The starting design is a helical minibinder of 84 residues, set against a YkgJ family cysteine cluster protein from Chlamydomonadales. Every structure and binding effect described here is computed, not measured.

Target sequence: MCFDRTTVVKKLPDHSLEPFRVGQGRGVPALVAGRRFHCTMCGKCCTGEGEIWMSPEEALRIARHLNMSLQRFLDTHTKQYSKYKGWRMLKTAEGSSACIFLGSDNKCSVHSVRPSQCSTYPWWPELTHDSEWEWEKANVCEGFDHPEAGALDEEEAARQLREANKMTQQRLLASEVRMSPKVAEWAEDVLLWDEELGYPDGRLPPPPPAPPPPPPAGGARGGVVVDCAA

Starting binder sequence: MKRLSEEEISEKLREKVKKEFDEEDVSEALKEFLRFFKKMARNKSGSYSVEDLERALRRYIFREPDDYAEIFYALFDYAEEVFE

Folding the sequences together gives this model.
């Protein structure tokens, strides 16, 4: 008997999207400051166990790049889990954990249209904590604070962090499964607050008092409620 | 800091959540998670801290599929108690 995730879906409170605080109350520039990154083209980020998520728009962009219909792309290159409505994951190569787009030269064959998850690495909200940055440096990717890294383009790093944060929030808000209070606290510690899921200009507003952010159209759906763990 | 083997962690996590969820679902969720956990932890000692477990759960929840999401949320809620 397969696990049926739809039987455990719970509705969040009507104002469930409590504003996320910007990384422990600091603004985005402070979260990237002092860090460096230099990709050594080692291919490790494309060969891990992690899933690579695509929004509907990102999947369409890749399909167009490959000159194939969206449906054919979804059928041949992606997996779907019902929990995240409209979102897809990239397949791995047969018998391996390598992304289907990792070429024999350790390069991504769709580099120019990579999903934002890939194009923004290492500038992810969950890596803004120093302990997570140091762990990733020690265990995952040799590019973190690499000796050959030049001065960080802090504006570009901040832009990538905001983009990764926005896409993560959008995916989590597509979920029908409610986060537990403790998971929500942790996510709020790391996710950047972005009223109504990414102000059009990308700015981060000051943290508000806790009203629900966006207008629901009909019934509330599952979303993310976050507070930093203490 | 207390450290536990993978087997001890698996047993304790199962005990924490088995009353809340179907036993088959718990077994499948733990199987998937522990495969990921071993690969993610990358340690050679065979023993793990609460920080190792919490990091793996955070990474799984945040970036991985969540066919068993509510179970993984409960696993994260109980992670510290596993090491008591």
């Amino acid at each position: 008997m397969c696990f049926d995730r739809t039987t455990v879906v719970k509705k969040l409170p009507d104002h469930s999207l409590e504003p996320f605080r910007v990384g422990q109350g600091r603004g985005v520039p402070a979260l990237v400051a002092g860090r460096r990154f230099h990709c050594t083209m080692c291919g490790k980020c494309c060969t891990g166990e992690g899933e690579i998520w695509m929004s509907p728009e990102e999947a369409l962009r890749i399909a167009r790049h490959l000159n194939m219909s969206l449906q054919r792309f979804l059928d041949t290159h992606t997996k779907q889990y019902s929990k995240y409505k409209g979102w897809r994951m990239l397949k791995t190569a047969e018998g391996s954990s390598a992304c289907i787009f990792l070429g024999s030269d350790n390069k991504c064959s769709v580099h120019s249209v990579r999903p934002s998850q890939c194009s923004t690495y290492p500038w992810w909200p969950e890596l803004t904590h120093d302990s997570e940055w140091e762990w990733e440096k020690a265990n995952v990717c040799e590019g973190f604070d690499h000796p050959e890294a030049g001065a960080l383009d802090e504006e570009e790093a901040a832009r990538q962090l905001r983009e990764a944060n926005k896409m993560t929030q959008q995916r989590l808000l597509a979920s029908e499964v409610r986060m537990s209070p403790k998971v929500a606290e942790w996510a709020e510690d790391v996710l950047l607050w972005d009223e109504e899921l990414g102000y059009p200009d990308g700015r981060l507003p000051p943290p508000p008092p806790a009203p629900p952010p966006p207008p629901p159209a009909g019934g509330a759906r599952g979303g993310v409620v976050v507070d930093c763990a203490a | 800091m207390k450290r536990l083997s993978e087997e001890e962690i698996s047993e304790k996590l199962r005990e924490k959540v088995k009353k809340e969820f179907d036993e088959e679902d718990v077994s499948e969720a733990l199987k998937e998670f522990l495969r990921f956990f071993k690969k993610m932890a990358r340690n050679k000692s065979g023993s793990y801290s609460v920080e190792d477990l919490e990091r793996a759960l955070r990474r799984y929840i945040f970036r991985e599929p969540d066919d068993y999401a509510e179970i993984f949320y409960a696993l994260f809620d109980y992670a510290e108690e596993v090491f008591e």

The binder's third helix presents R55, R58, R59 and R63 to an acidic patch made of target E126, E132 and E136, while binder F62 lies among target L172, W186 and L191. The following loop runs past target E51, Y81 and Y84. On the fourth helix, binder Y73 and F76 cover the target stretch from V177 to W186.

## Round 1: Y73W

Y73W is a poorer predicted binder than the starting design. The tyrosine rests against target V177, R178, M179 and V183, whereas with tryptophan the binder cannot be placed reliably. The larger ring probably does not fit this surface.

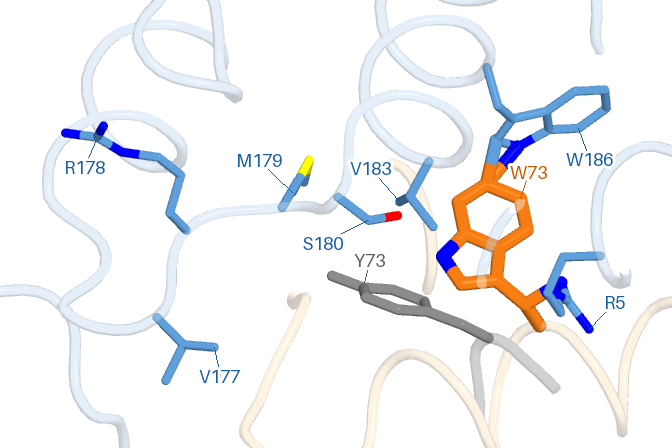
Binder Y73W, with the old side chain in gray, the new one in orange and target residues, including V177, R178, M179 and V183, in blue. These views use one predicted model apiece and draw its polar contacts as dashes; the text goes by what most predictions agree on, which may be fewer bonds.

## Round 2: Y68L

Y68L leaves computed binding about the same and is not kept. Neither residue at this loop position has a lasting contact with the target. The binder shifts, reaching target P19 and F20 but giving up some packing on W135, V183 and W186, apparently an even trade.

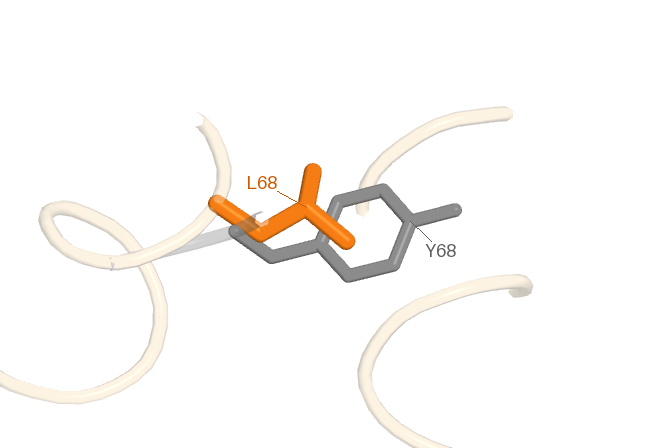
Binder Y68L, with the old binder laid onto the new pose and no target residue near enough to draw.

## Round 3: R58W

With R58W, predicted affinity is lower. The arginine forms a salt bridge with target E132 and leans on W186; the variant has no dependable pose. Tryptophan offers packing surface but no charge, which may explain the loss.

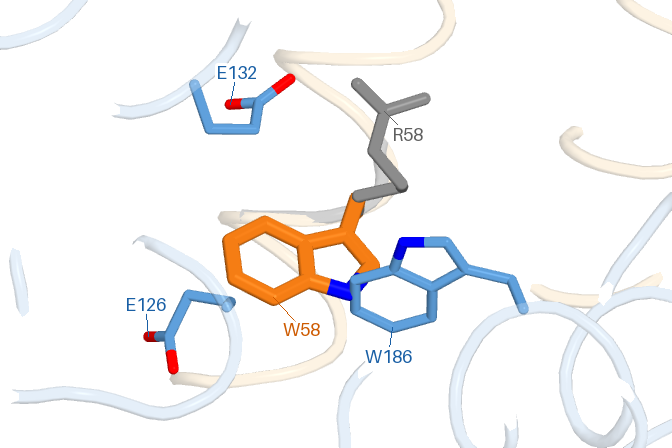
Binder R58W, laid onto the earlier pose, beside target E126, E132 and W186.

## Round 4: R59H

R59H ranks lower than the running best. Arginine here pairs with target E132 and E136 and lies against W135. Histidine, shorter and mostly neutral, is unlikely to span those carboxylates, and the variant's placement is uncertain.

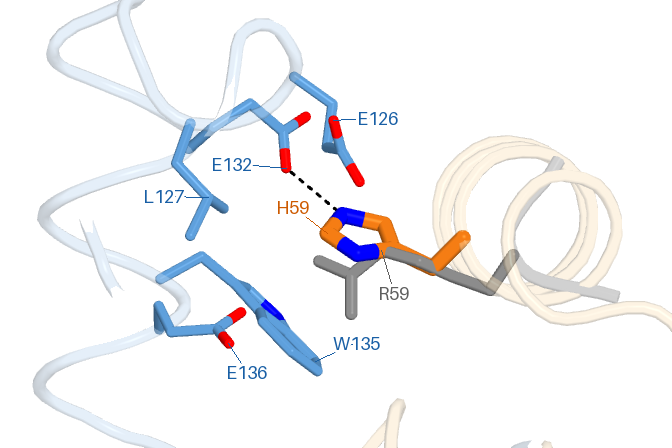
Binder R59H near target E132, W135 and E136.

## Round 5: R58A

Computed binding goes down with R58A. A methyl group cannot replace the arginine's salt bridge to target E132 or its reach to W186, and no convincing complex emerges. Since both a large and a small neutral residue do worse here, the missing charge is a likelier cause than size.

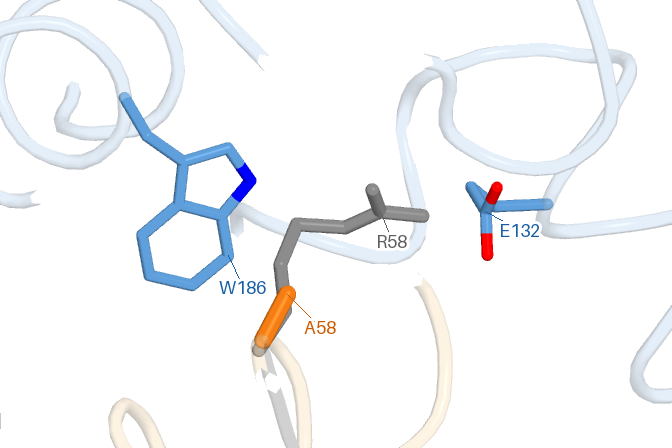
Binder R58A with target E132 and W186.

## Round 6: R55E

R55E is expected to be a much weaker binder. The arginine pairs with target E132 and rests on W135, while the glutamate variant finds no reliable seat. Reversing the charge probably turns attraction to the acidic patch into repulsion.

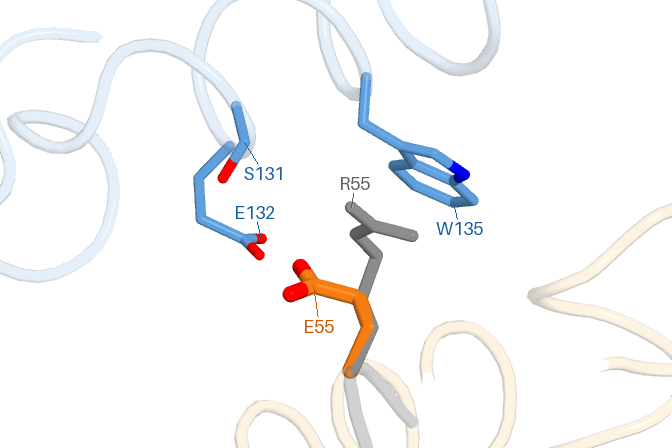
Binder R55E, laid onto the earlier pose, near target S131, E132 and W135.

## Round 7: E24Y

E24Y ranks about level with the starting design, which remains the running best. This position on the second helix makes no steady contact before or after the swap. Small gains and losses elsewhere seem to cancel.

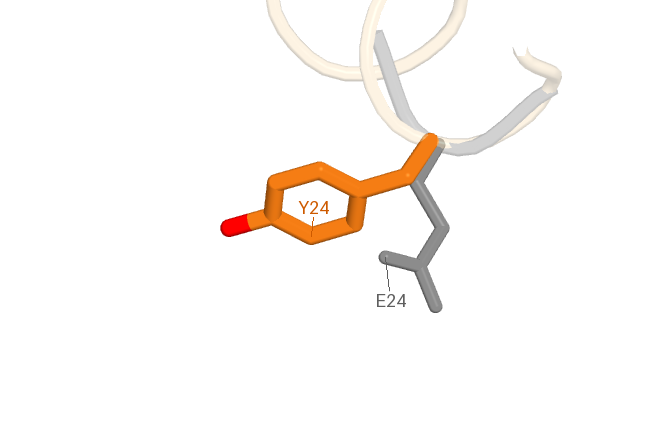
Binder E24Y, with the old binder laid onto the new pose and no target residue within drawing range.

## Round 8: F62L

F62L is a better predicted binder and becomes the running best. Phenylalanine, near the end of the third helix, touches target E126, T168, L172, W186, V190 and L191. Leucine retains the packing on E126 and W186, along with the backbone hydrogen bond to target R171.

Reduced packing does not itself explain a gain. The smaller side chain may let the binder settle differently: the pose shifts, binder R63 no longer sits close to the like charge of target R171, and the second helix gains contacts with target G48 and E49.

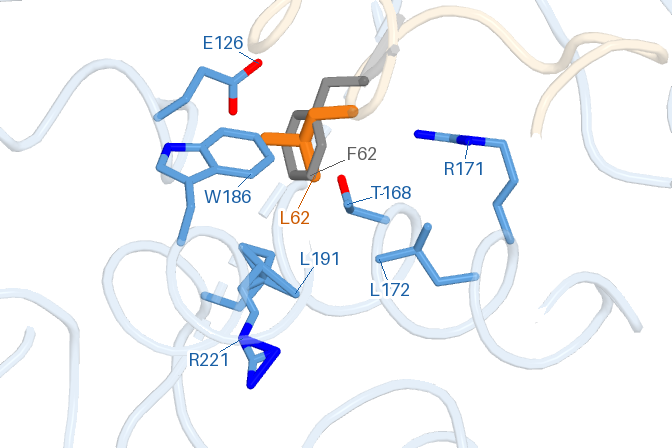
Binder F62L among target E126, T168, R171, L172, W186 and L191.

## Round 9: D77G

Predicted affinity is lower when D77G is added to the F62L design. The aspartate on the fourth helix hydrogen-bonds to target S180, and glycine holds no contact. The binder also moves, taking its R58 off target W186. Both the lost bond and glycine's tendency to loosen helices could contribute.

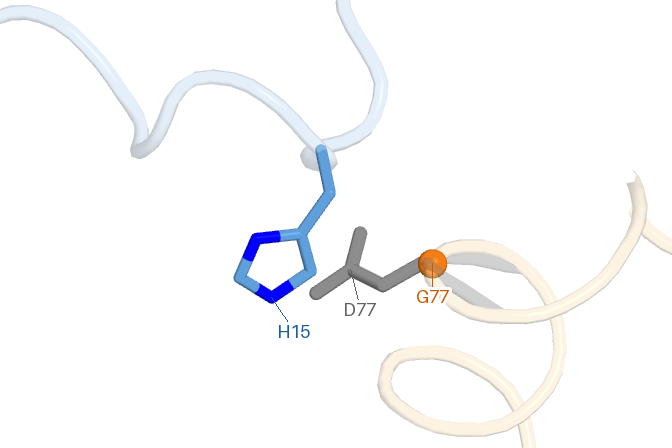
Binder D77G, with the old binder laid onto the new pose and target H15 shown.

## Round 10: D66T

D66T ranks higher and is carried forward with F62L. In the running best, this loop aspartate makes a backbone hydrogen bond to target Y81. Threonine only grazes target Y84, and binder D67 loses a backbone bond to target K83. These contacts do not account for the improvement.

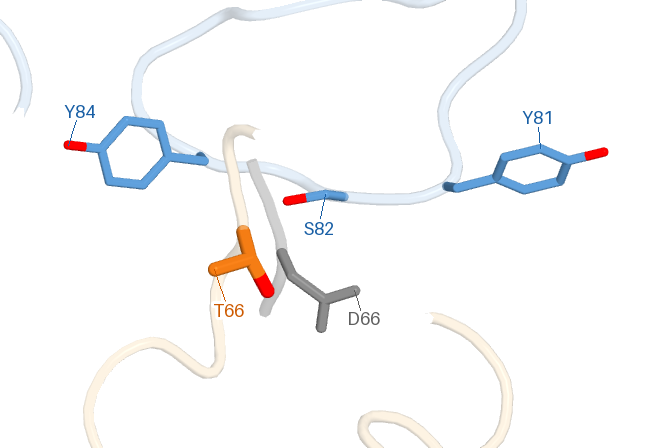
Binder D66T beside target Y81, S82 and Y84.

## Round 11: E80I

E80I is expected to be a weaker binder than F62L+D66T. The glutamate just brushes target K182, and isoleucine has no steady partner. Opposite charges attract even without close packing, so the swap may remove a useful pull at the rim of the interface.

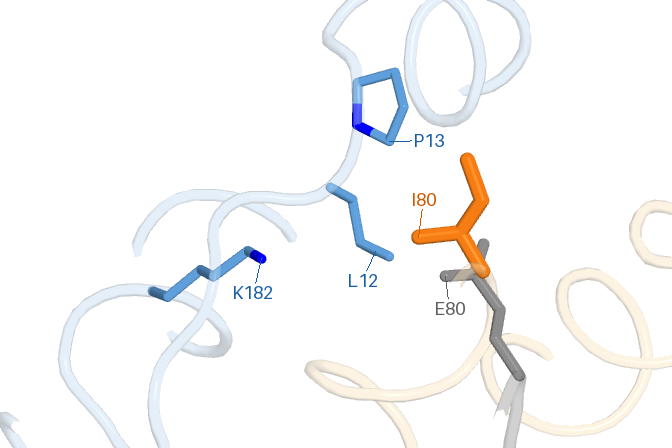
Binder E80I with target L12, P13 and K182.

## Round 12: R42Y

Predicted affinity is essentially unchanged by R42Y, so the arginine stays. In the running best, this loop residue lies near the like charge of target K44; tyrosine instead rests against target N139. The exchange looks favorable, but this edge of the interface seems to count for little.

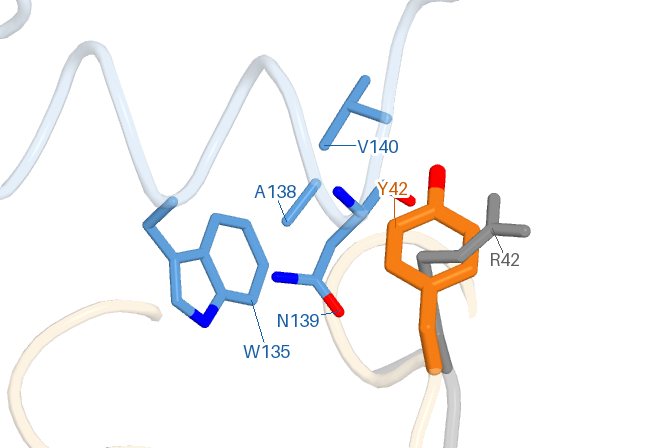
Binder R42Y near target W135, A138, N139 and V140.

## Round 13: R55Y

R55Y ranks far lower. Tyrosine still lies against target E132 and W135 and even adds a hydrogen bond to E136. However, the arginine's salt bridge to target E132 is gone, as is the one from binder R59. Taken with R55E, this suggests that the position needs positive charge, for which neutral contacts are no substitute.

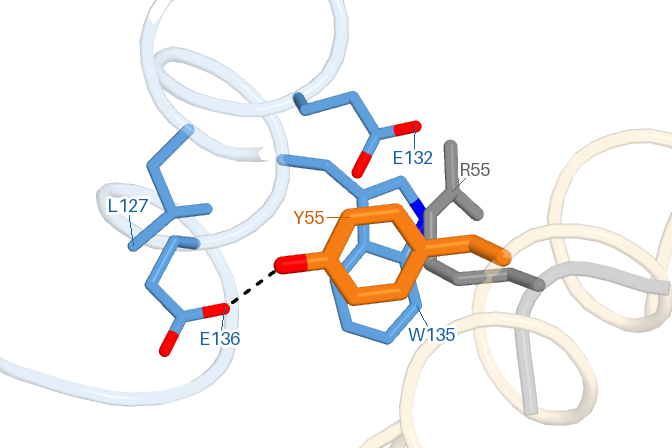
Binder R55Y with target L127, E132, W135 and E136.

## Round 14: Y73V

With Y73V, computed binding goes down. Valine touches target S180 and V183 but loses the ring's contacts with V177, R178 and M179. Binder I61 and F76 also come away from target W186. The short, branched side chain appears unable to cover this surface.

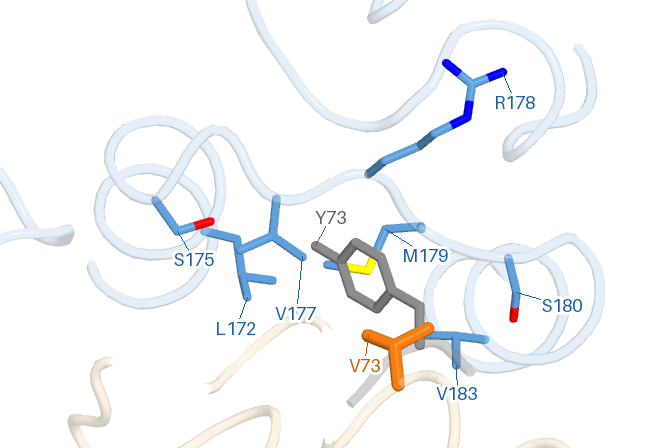
Binder Y73V beside target V177, R178, M179, S180 and V183.

## Round 15: E64Q

Computed binding goes up with E64Q, making F62L+D66T+E64Q the running best. The loop glutamate sits close to another acid, target E51. Glutamine has a similar shape without the charge, and it hydrogen-bonds to target W53.

Binder K39 now forms a salt bridge with target E51, while binder E32 and R35 reach target Y81. Relief of the repulsion plausibly helps the second helix engage.

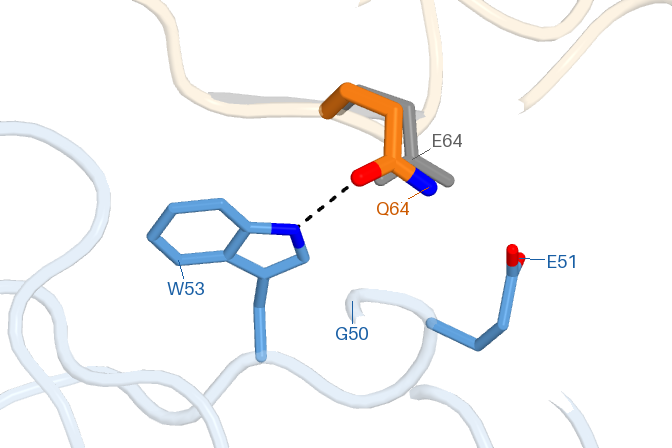
Binder E64Q near target G50, E51 and W53.

## Round 16: E32V

E32V is a far poorer predicted binder. The glutamate lies against target Y81, whereas valine has no lasting contact. The pose changes, breaking the hydrogen bond from binder R35 to target Y81 and the salt bridge from binder K39 to target E51. The glutamate's modest contact may therefore help position the whole second helix.

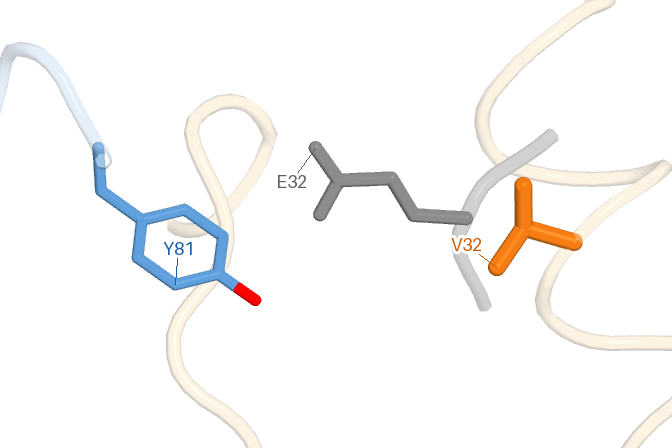
Binder E32V beside target Y81.

## Round 17: Y73A

Predicted affinity is much lower with Y73A. Where tyrosine covers target V177, R178, M179 and V183, alanine only skims R178, S180 and V183. Binder R35, K39 and I61 also lose their links to target Y81, E51 and W186, respectively. With tryptophan and valine doing worse too, the site seems to suit a ring of about tyrosine's size.

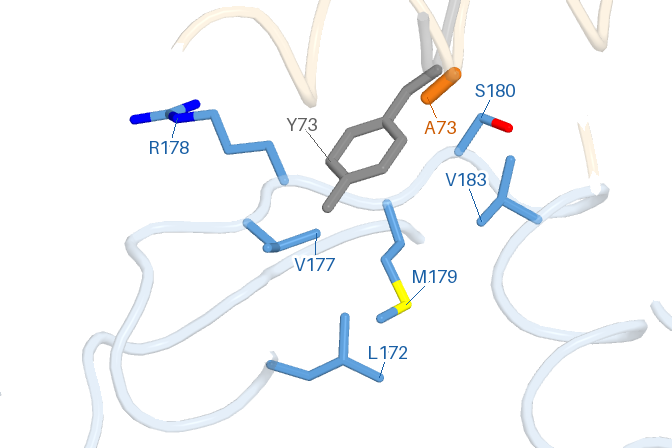
Binder Y73A with target V177, R178, M179, S180 and V183.

## What the target wants

The best design overall is F62L+D66T+E64Q. It ranks far higher than the starting design, and its interface is predicted with confidence.

Final binder sequence: MKRLSEEEISEKLREKVKKEFDEEDVSEALKEFLRFFKKMARNKSGSYSVEDLERALRRYILRQPTDYAEIFYALFDYAEEVFE

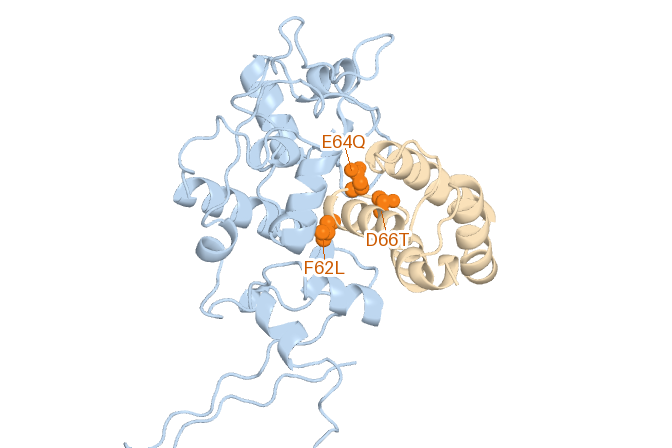
The whole final complex, with the target in pale blue, the binder in pale orange and the side chains of F62L+D66T+E64Q as orange spheres.

The predictions favor arginines at binder positions 55, 58 and 59, facing the acidic patch around target E132. On the fourth helix they favor tyrosine at 73 to cover target V177 to V183, aspartate at 77 to bond with target S180, and glutamate at 80 near target K182. On the second helix, binder E32 appears to support R35 and K39 in their contacts with target Y81 and E51.

At binder position 62, leucine is preferred to phenylalanine beside target W186. In the following loop, neutral polar residues are preferred to acids at 64, which faces target E51, and at 66, where the reason is unclear.

The predictions argue against neutralizing or reversing the charges at binder 55, 58 and 59, enlarging or shrinking Y73, putting glycine at 77, or replacing the glutamates at 32 and 80 with branched hydrophobic residues.